# Minibinder design against a DUF3408 domain-containing protein

Target, a DUF3408 domain-containing protein: MSRGQLVGENVKLKKRLDKLSGICDVEDTYRAMIEQGQAERKAEKLEKEVSCVSEIIKKELIRRKVRFEPCFSANQLTNLLIDSINQ

Starting binder: SSLKKNLKKLKKLLKKISKSDSGDAEDYAEKALKVPRDVISDAFESEEDVEDEAEEVLELSNKYQKKSSSSILNKILGFIGAIIFVIIKSINQ

Modelled complex:
């Protein structure tokens, strides 16, 4: 089922729900839930890639004999590496 | 070379992001997401001159990050930009 077909079916569902319940716009709530799930999946992939790159940066810091804490964030590791390069 | 090839891949995906509606743009960004680990790994082990390619990718990532209304797209673009910035600094040393 294409994204266009799914959206069309959701609009028809919303009209039927509005008729039955007389309550606020359900379609916007349903769409928001789908978008949140997609965003969460992509955020997990991003976190995995950030972690992978963080390990690569740690190896380079070790090669440069730059100390860091295991709990450093990717931003902290990146800034530390940039400071090392500029020296 | 794999470093220059991967930077060109990032450039192509960033251009597709700029031409796409938000849903498709996020899908292209997701495809681009796996490339930075290869780029930074190769950059630390390579003496290949890729300054022009890297600067172009950085400019595109920054440009599209400010344009986007999508939180996840902005985060992915920021990640790409940060890694490319590191590589540009590494080349210029």
């Amino acid at each position: 089922m294409s994204r266009g077909q799914l959206v069309g079916e959701n609009v028809k569902l919303k009209k039927r729900l509005d008729k039955l319940s007389g309550i606020c716009d359900v379609e916007d709530t349903y769409r928001a839930m789908i978008e949140q799930g997609q965003a969460e999946r992509k955020a997990e992939k991003l976190e995995k890639e950030v972690s992978c790159v963080s390990e690569i940066i740690k190896k380079e810091l070790i090669r440069r004999k730059v100390r860091f804490e295991p709990c450093f964030s990717a931003n902290q590791l990146t800034n530390l590496l940039i400071d090392s390069i500029n020296q | 070379s794999s470093l220059k090839k991967n930077l060109k891949k990032l450039k192509k995906l960033l251009k597709k992001i700029s031409k796409s509606d938000s849903g498709d743009a996020e899908d292209y960004a997701e495809k681009a997401l796996k490339v930075p680990r290869d780029v930074i790994s190769d950059a630390f082990e390579s003496e290949e001159d890729v300054e022009d390619e890297a600067e172009e990718v950085l400019e595109l990532s920054n440009k599209y990050q400010k344009k986007s209304s999508s939180s996840i797209l902005n985060k992915i673009l920021g990640f790409i930009g940060a890694i490319i910035f590191v590589i540009i600094k590494s080349i210029n040393q």

All structures and mutation effects here were inferred from computed predictions, not measured.

1. The first trial changed the binder's phenylalanine 44 to histidine and phenylalanine 79 to methionine. Phe44, in a loop, lay against target Ile56, Glu60 and Leu81, while Phe79, in helix 4, covered target Leu46, Glu49, Val50 and Val53. The pair was expected to weaken the complex greatly, so the starting design remained the current lead. The variant could not be placed reliably, perhaps because these largely hydrophobic patches suited the phenyl rings better.

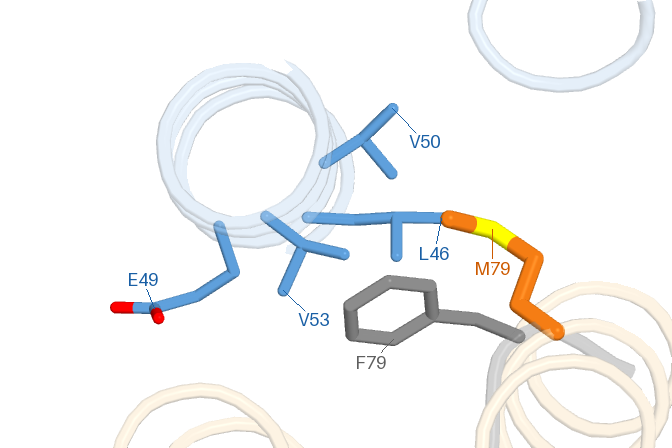
Phenylalanine 79 to methionine, overlaid on the lead's pose near target Leu46, Glu49, Val50 and Val53, with the old side chain gray, the new orange and the target blue. Each close-up shows one of several predicted models, with close polar atoms joined by dashes; the text goes by what most predictions agree on, which may be fewer bonds.

2. The binder's proline 36 went to lysine and glutamine 93 to methionine. Pro36, in helix 2, grazed target Val53; the terminal Gln93 touched target Ile85 and hydrogen-bonded to its backbone. The variant was predicted to be a far worse binder than the current lead. Its position was uncertain, but methionine's side chain cannot donate a hydrogen bond, and lysine may have brought charge to a nonpolar spot.

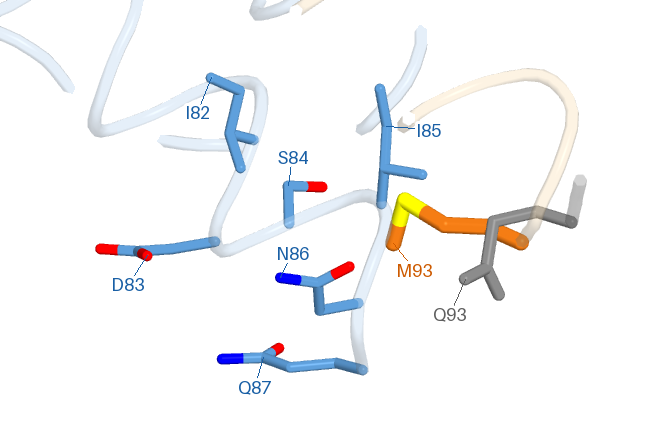
Glutamine 93 to methionine, overlaid on the lead's pose near target Ile85 and Asn86.

3. The binder's arginine 37 became tyrosine and phenylalanine 79 became leucine. Arg37, in helix 2, formed a salt bridge with target Glu49 and touched Cys52; Phe79 covered the target's Val50 patch. The modelled association was much weaker than in the current lead. No dependable arrangement emerged, and either the lost charge or the smaller hydrophobic side chain could have been responsible.

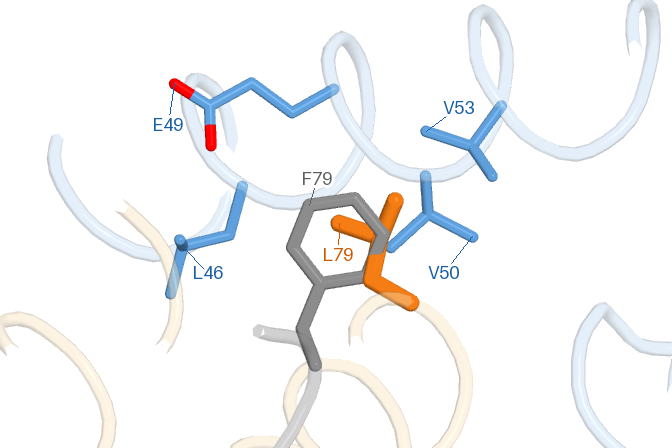
Phenylalanine 79 to leucine, beside target Leu46, Glu49, Val50 and Val53.

4. This trial changed the binder's phenylalanine 44 to histidine and glutamine 93 to tyrosine. Phe44 had met target Ile56, Glu60 and Leu81, and Gln93 had held target Ile85. Predicted binding strength seemed far lower than for the current lead, with no clear docking. Both His44 variants had now fared badly, suggesting that a polar ring was unwelcome, though neither tested it alone.

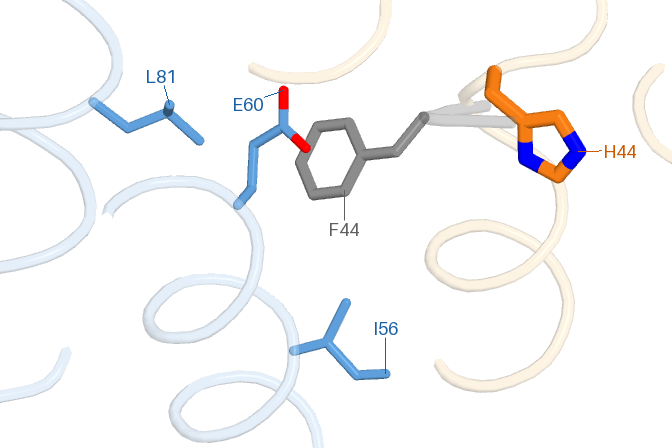
Phenylalanine 44 to histidine, overlaid on the lead's pose near target Ile56, Glu60 and Leu81.

5. In binder helix 2, glutamate 26 went to leucine and leucine 33 to glutamate. Glu26 had paired with target Lys42, and Leu33 had rested on target Lys45, Leu46 and Glu49. The mutations were expected to weaken the complex severely. The new contacts were unresolved, but a carboxylate at position 33 plausibly sacrificed nonpolar packing and repelled target Glu49.

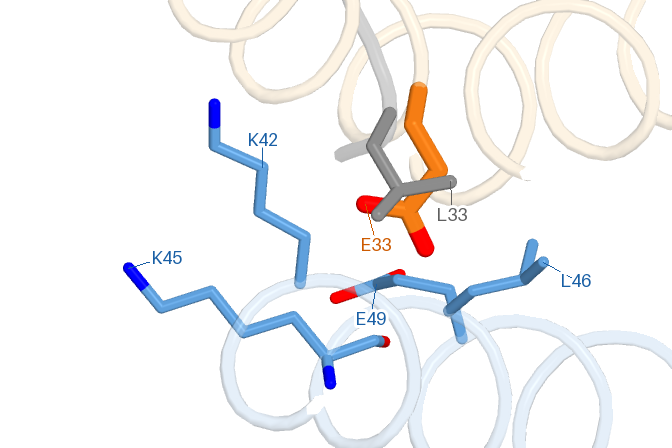
Leucine 33 to glutamate, overlaid on the lead's pose near target Lys45, Leu46 and Glu49.

6. The binder's lysine 34 and phenylalanine 79 both went to serine. Lys34, in helix 2, only brushed target Glu49, whereas Phe79 spanned the target helix from Leu46 to Val53. The variant was a far worse predicted binder than the current lead and had no settled placement. Serine probably left the hydrophobic patch beneath the ring uncovered, although the two mutations were not separated.

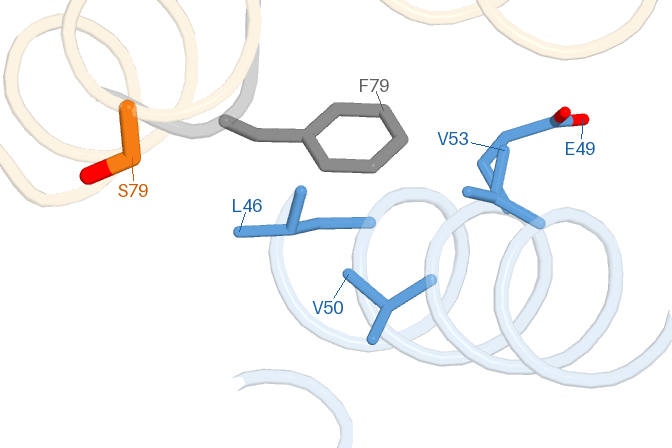
Phenylalanine 79 to serine, overlaid on the lead's pose near target Leu46, Val50 and Val53.

7. In binder helix 2, glutamate 26 went to valine and aspartate 27 to glutamate. Both original residues formed salt bridges with target Lys42. The computed association was much weaker than in the current lead. Val26 still touched that lysine, Glu27 made no consistent contact, and binder Val86 gained target Thr78. Losing both bridges may have been costly; keeping the charge at position 27 did not preserve its pairing.

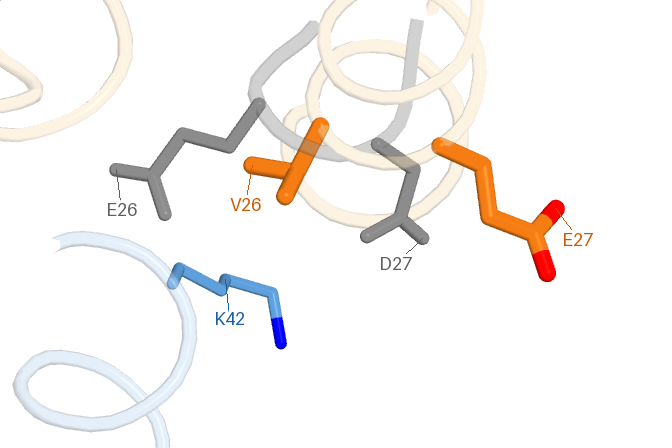
Glutamate 26 to valine and aspartate 27 to glutamate, beside target Lys42.

8. The binder's glutamate 30 became tyrosine and phenylalanine 44 became methionine. Glu30, in helix 2, bridged to target Arg41 and Lys45 and touched Lys42; Phe44 occupied the target's Ile56 patch. Predicted affinity seemed far lower than for the current lead. With no trustworthy geometry, a bulky ring among the target's basic residues and a more flexible loop contact were both possible causes.

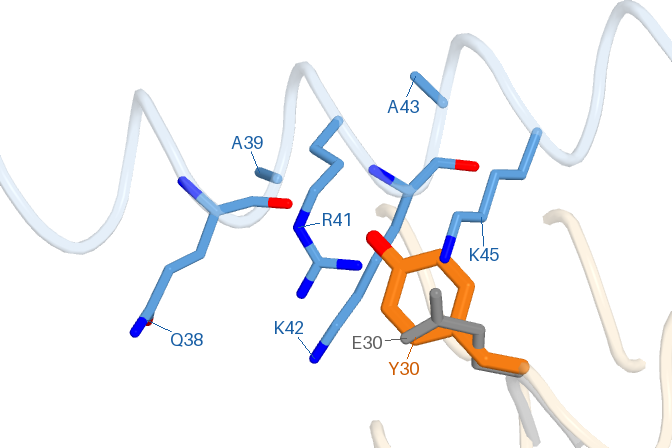
Glutamate 30 to tyrosine, overlaid on the lead's pose near target Arg41, Lys42 and Lys45.

9. This trial changed the binder's glutamate 26 to methionine and arginine 37 to histidine. These had paired with target Lys42 and Glu49, respectively. The mutations were expected to weaken the complex sharply. The binding mode was unclear, though removing complementary charges at separate points along helix 2 may have loosened its alignment.

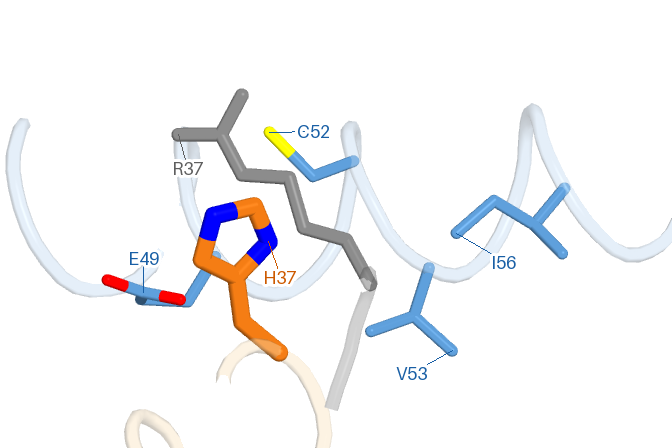
Arginine 37 to histidine, beside target Glu49, Cys52, Val53 and Ile56.

10. The binder's glutamate 26 went to aspartate and phenylalanine 44 to tryptophan. Glu26 had reached target Lys42, and Phe44 had sat against target Ile56, Glu60 and Leu81. The variant was modelled as a far worse binder than the current lead, without a reliable orientation. Both mutations kept their chemical class, so shorter reach or extra bulk may have mattered.

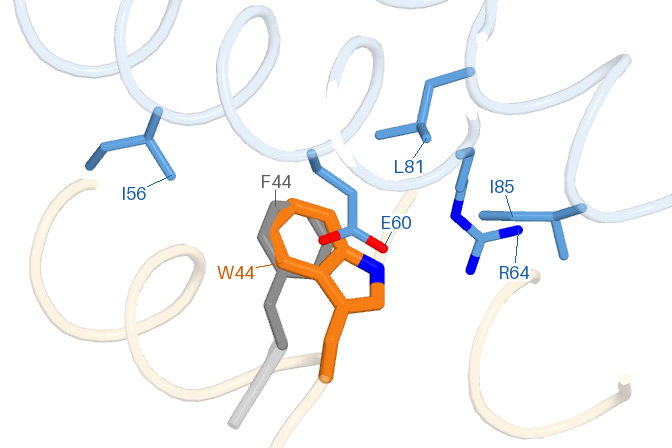
Phenylalanine 44 to tryptophan, beside target Ile56, Glu60, Arg64 and Leu81.

11. The binder's glutamate 30 became arginine and valine 86 became phenylalanine. Glu30 had paired with target Arg41 and Lys45; Val86, in helix 4, touched target Ile82. The predicted association was much weaker than in the current lead. No convincing complex formed, possibly because arginine faced like charges or phenylalanine crowded the target helix.

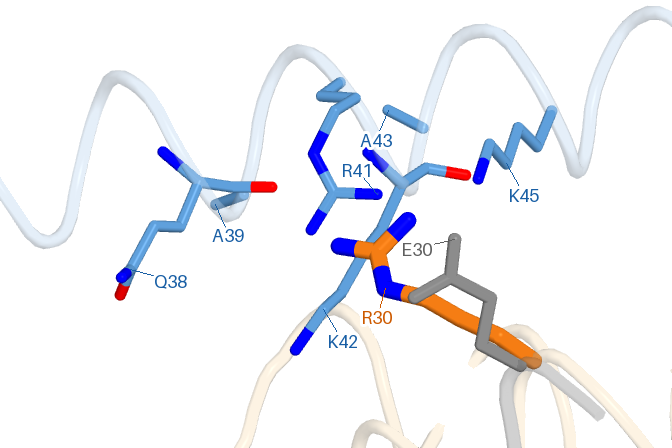
Glutamate 30 to arginine, overlaid on the lead's pose near target Arg41, Lys42 and Lys45.

12. The binder's leucine 33 went to tryptophan and lysine 89 to serine. Leu33 had nestled against target Lys45, Leu46 and Glu49, while Lys89, in helix 4, skimmed target Ile85 and Asn86. Computed binding strength seemed far lower than for the current lead. The contacts could not be assigned, but tryptophan may have been too large for leucine's space.

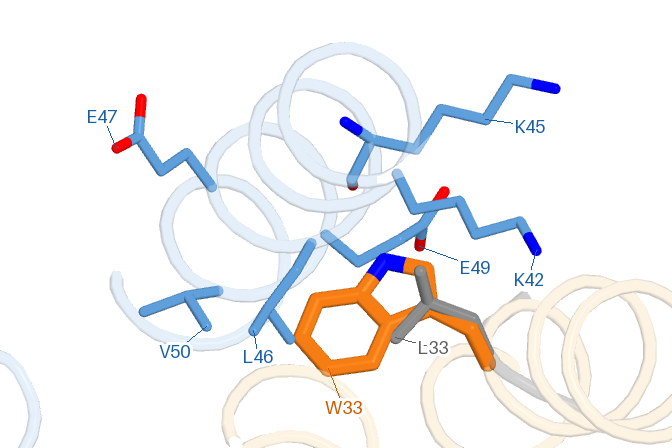
Leucine 33 to tryptophan, overlaid on the lead's pose near target Lys45, Leu46 and Glu49.

13. This trial changed the binder's glutamate 30 to histidine and phenylalanine 44 to tryptophan. Glu30 had engaged target Arg41 and Lys45, and Phe44 the target's Ile56 patch. The pair was expected to weaken the complex greatly. Placement was doubtful, as with the earlier Trp44 variant, which was consistent with an oversized ring without proving it.

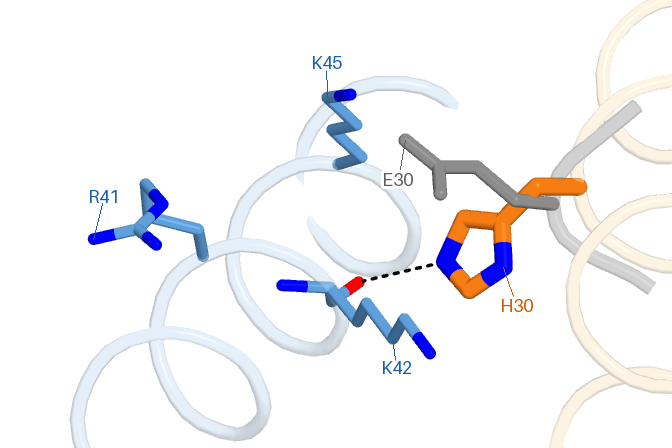
Glutamate 30 to histidine, beside target Arg41, Lys42 and Lys45.

14. The binder's leucine 33 became arginine and isoleucine 72 became lysine. Leu33 had contacted target Lys45, Leu46 and Glu49; Ile72, in helix 4, leaned on target Lys42 and Ala43. The variant was a far worse predicted binder than the current lead. It found no definite position, perhaps because positive charges replaced nonpolar contacts beside the target's lysines.

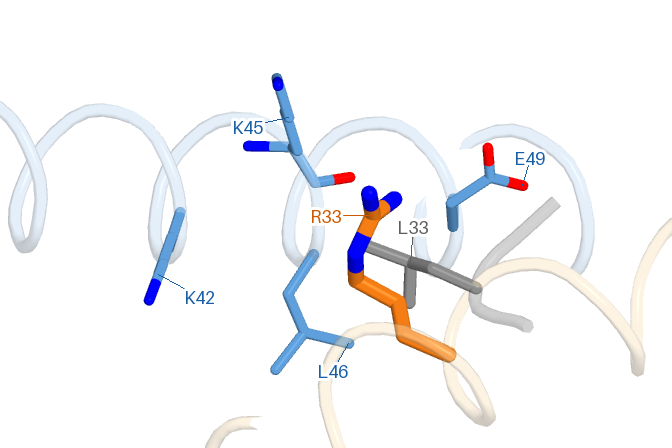
Leucine 33 to arginine, beside target Lys42, Lys45, Leu46 and Glu49.

15. The binder's phenylalanine 44 went to leucine and isoleucine 72 to phenylalanine. Phe44 had touched target Ile56, Glu60 and Leu81, and Ile72 target Lys42 and Ala43. The modelled association was weaker than in the current lead. Leu44 retained only Glu60 and Phe72 only Lys42. The binder also lost Asp27's bridge to target Lys42, Glu30's packing against target Lys45 and Arg37's against target Cys52. New contacts from binder Lys75 and Val86 to target Leu46 and Thr78, respectively, apparently did not compensate.

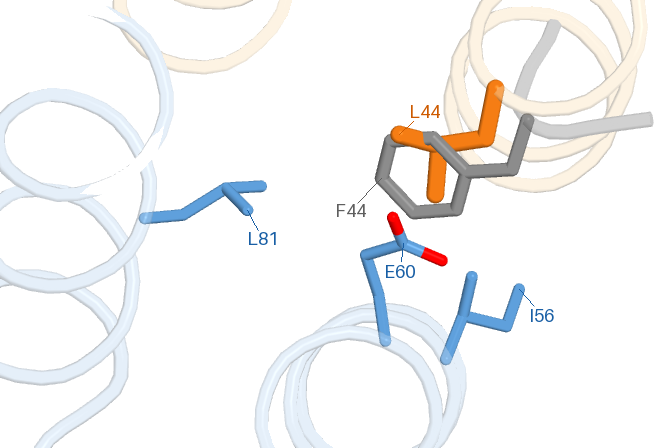
Phenylalanine 44 to leucine, beside target Ile56, Glu60 and Leu81.

16. In binder helix 2, glutamate 30 went to aspartate and arginine 37 to proline. Glu30 had bridged to target Arg41 and Lys45, and Arg37 to target Glu49. Predicted affinity seemed far lower than for the current lead. The interface was undefined; proline may have distorted the helix, and aspartate offered less reach.

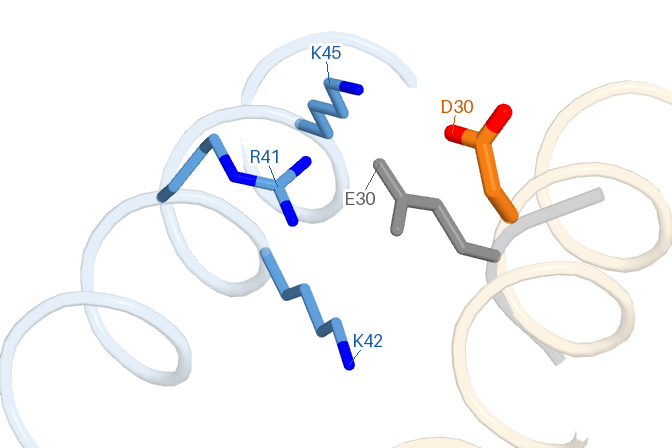
Glutamate 30 to aspartate, overlaid on the lead's pose near target Arg41, Lys42 and Lys45.

17. The binder's glutamate 26 became glutamine and lysine 89 became asparagine. Glu26 had paired with target Lys42, while Lys89 lightly touched target Ile85 and Asn86. The mutations were expected to weaken the complex severely, and no reliable fit emerged. Neutralizing Glu26 may have contributed, but the contacts did not fully explain so large a drop.

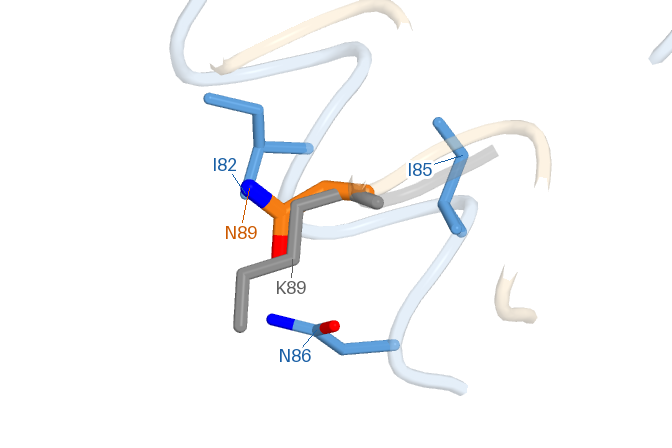
Lysine 89 to asparagine, overlaid on the lead's pose near target Ile82, Ile85 and Asn86.

18. The binder's isoleucine 40 and alanine 82 both went to leucine. Ile40, in helix 2, lay against target Val53, Ile56 and Ile57; Ala82, in helix 4, had no consistent target contact. The variant was a better predicted binder than the current lead and replaced it, carrying both mutations forward. Leu40 kept the same partners, and Leu82 reached target Thr78. Binder Gln93 gained a hydrogen bond to target Arg64, while binder Ile76 lost target Leu46. Filling unused space at position 82 was a plausible benefit, though neither mutation was tested alone.

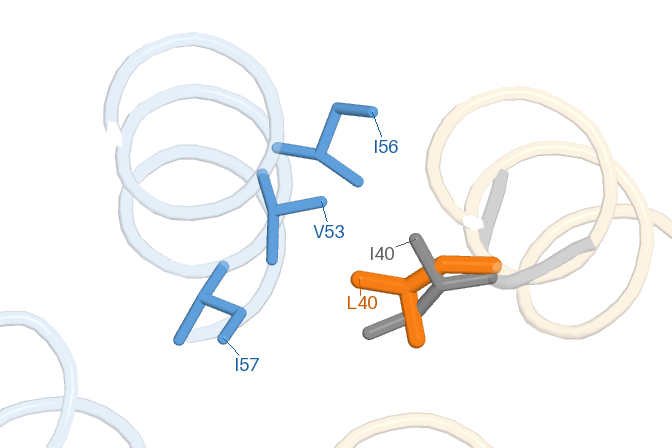
Isoleucine 40 to leucine, beside target Val53, Ile56 and Ile57.

19. The binder's proline 36 went to leucine and valine 86 to alanine. In the current lead, Pro36 grazed target Val53, and Val86 only brushed target Thr78, Leu81 and Ile82. The computed association was stronger than in that lead, and both mutations were kept. Leu36 settled against target Val53 and Ala86 against target Ile82. The binder's Gly23 backbone gained a hydrogen bond to target Lys42, and its Glu26 met target Leu46. Binder Glu26 and Glu30 lost their salt bridges, however, and Glu30 approached the like-charged target Glu49. Closer nonpolar packing from the two mutations together may have outweighed those costs.

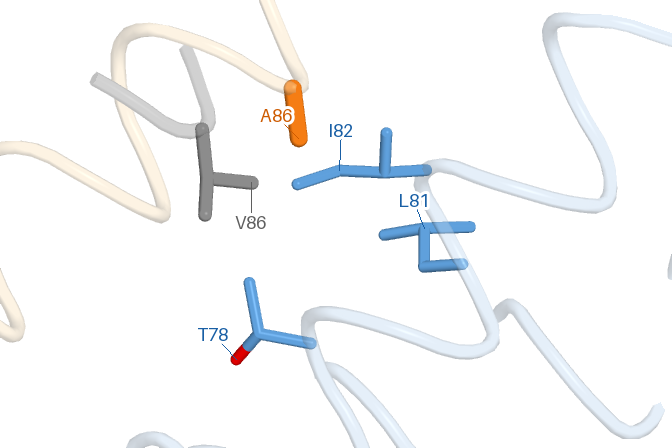
Valine 86 to alanine, beside target Thr78, Leu81 and Ile82.

The best design overall came from trial 19 and carried Leu36, Leu40, Leu82 and Ala86: SSLKKNLKKLKKLLKKISKSDSGDAEDYAEKALKVLRDVLSDAFESEEDVEDEAEEVLELSNKYQKKSSSSILNKILGFIGLIIFAIIKSINQ

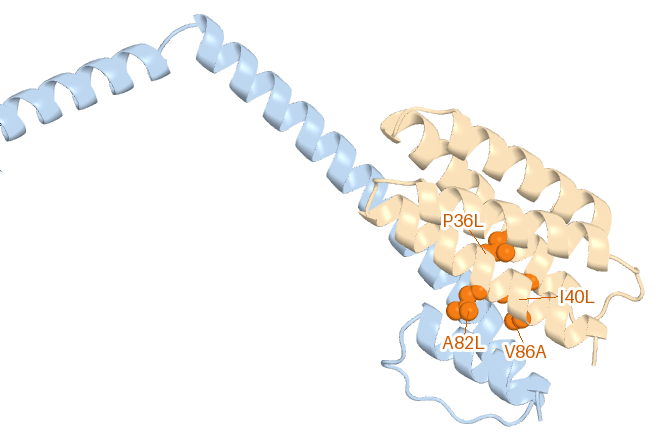
The final complex, with the target pale blue, the binder pale orange and side chains that differ from the start as orange spheres.

The predictions favored a hydrophobic binder face fitted closely to the target's helices. In the final model, binder Leu33, Leu36, Leu40, Ile72, Phe79 and Ile83 covered the target strip of Leu46, Val50, Val53, Ile56 and Ile57. Binder Phe44 reached target Glu60 and Leu81, while binder Leu82, Phe85 and Ala86 gathered around target Ile82. The preferred combination kept phenylalanine at binder positions 44 and 79, with leucine at 33, 36, 40 and 82 and a small side chain at 86.

Around that core, the favored design paired binder Asp27 with target Lys42 and binder Lys75 with target Glu47. It also retained the binder's Glu26, Glu30, Arg37, Lys89 and Gln93, although the original salt bridges of the first three were absent from the final model and so did not appear essential.

The predictions disfavored variants with charge or a bulky ring at binder position 33, replacements for either Phe44 or Phe79, or changes to the charged residues of helix 2, even conservative ones. Because every trial combined two mutations, these preferences applied to pairs, and each residue's share remained an inference.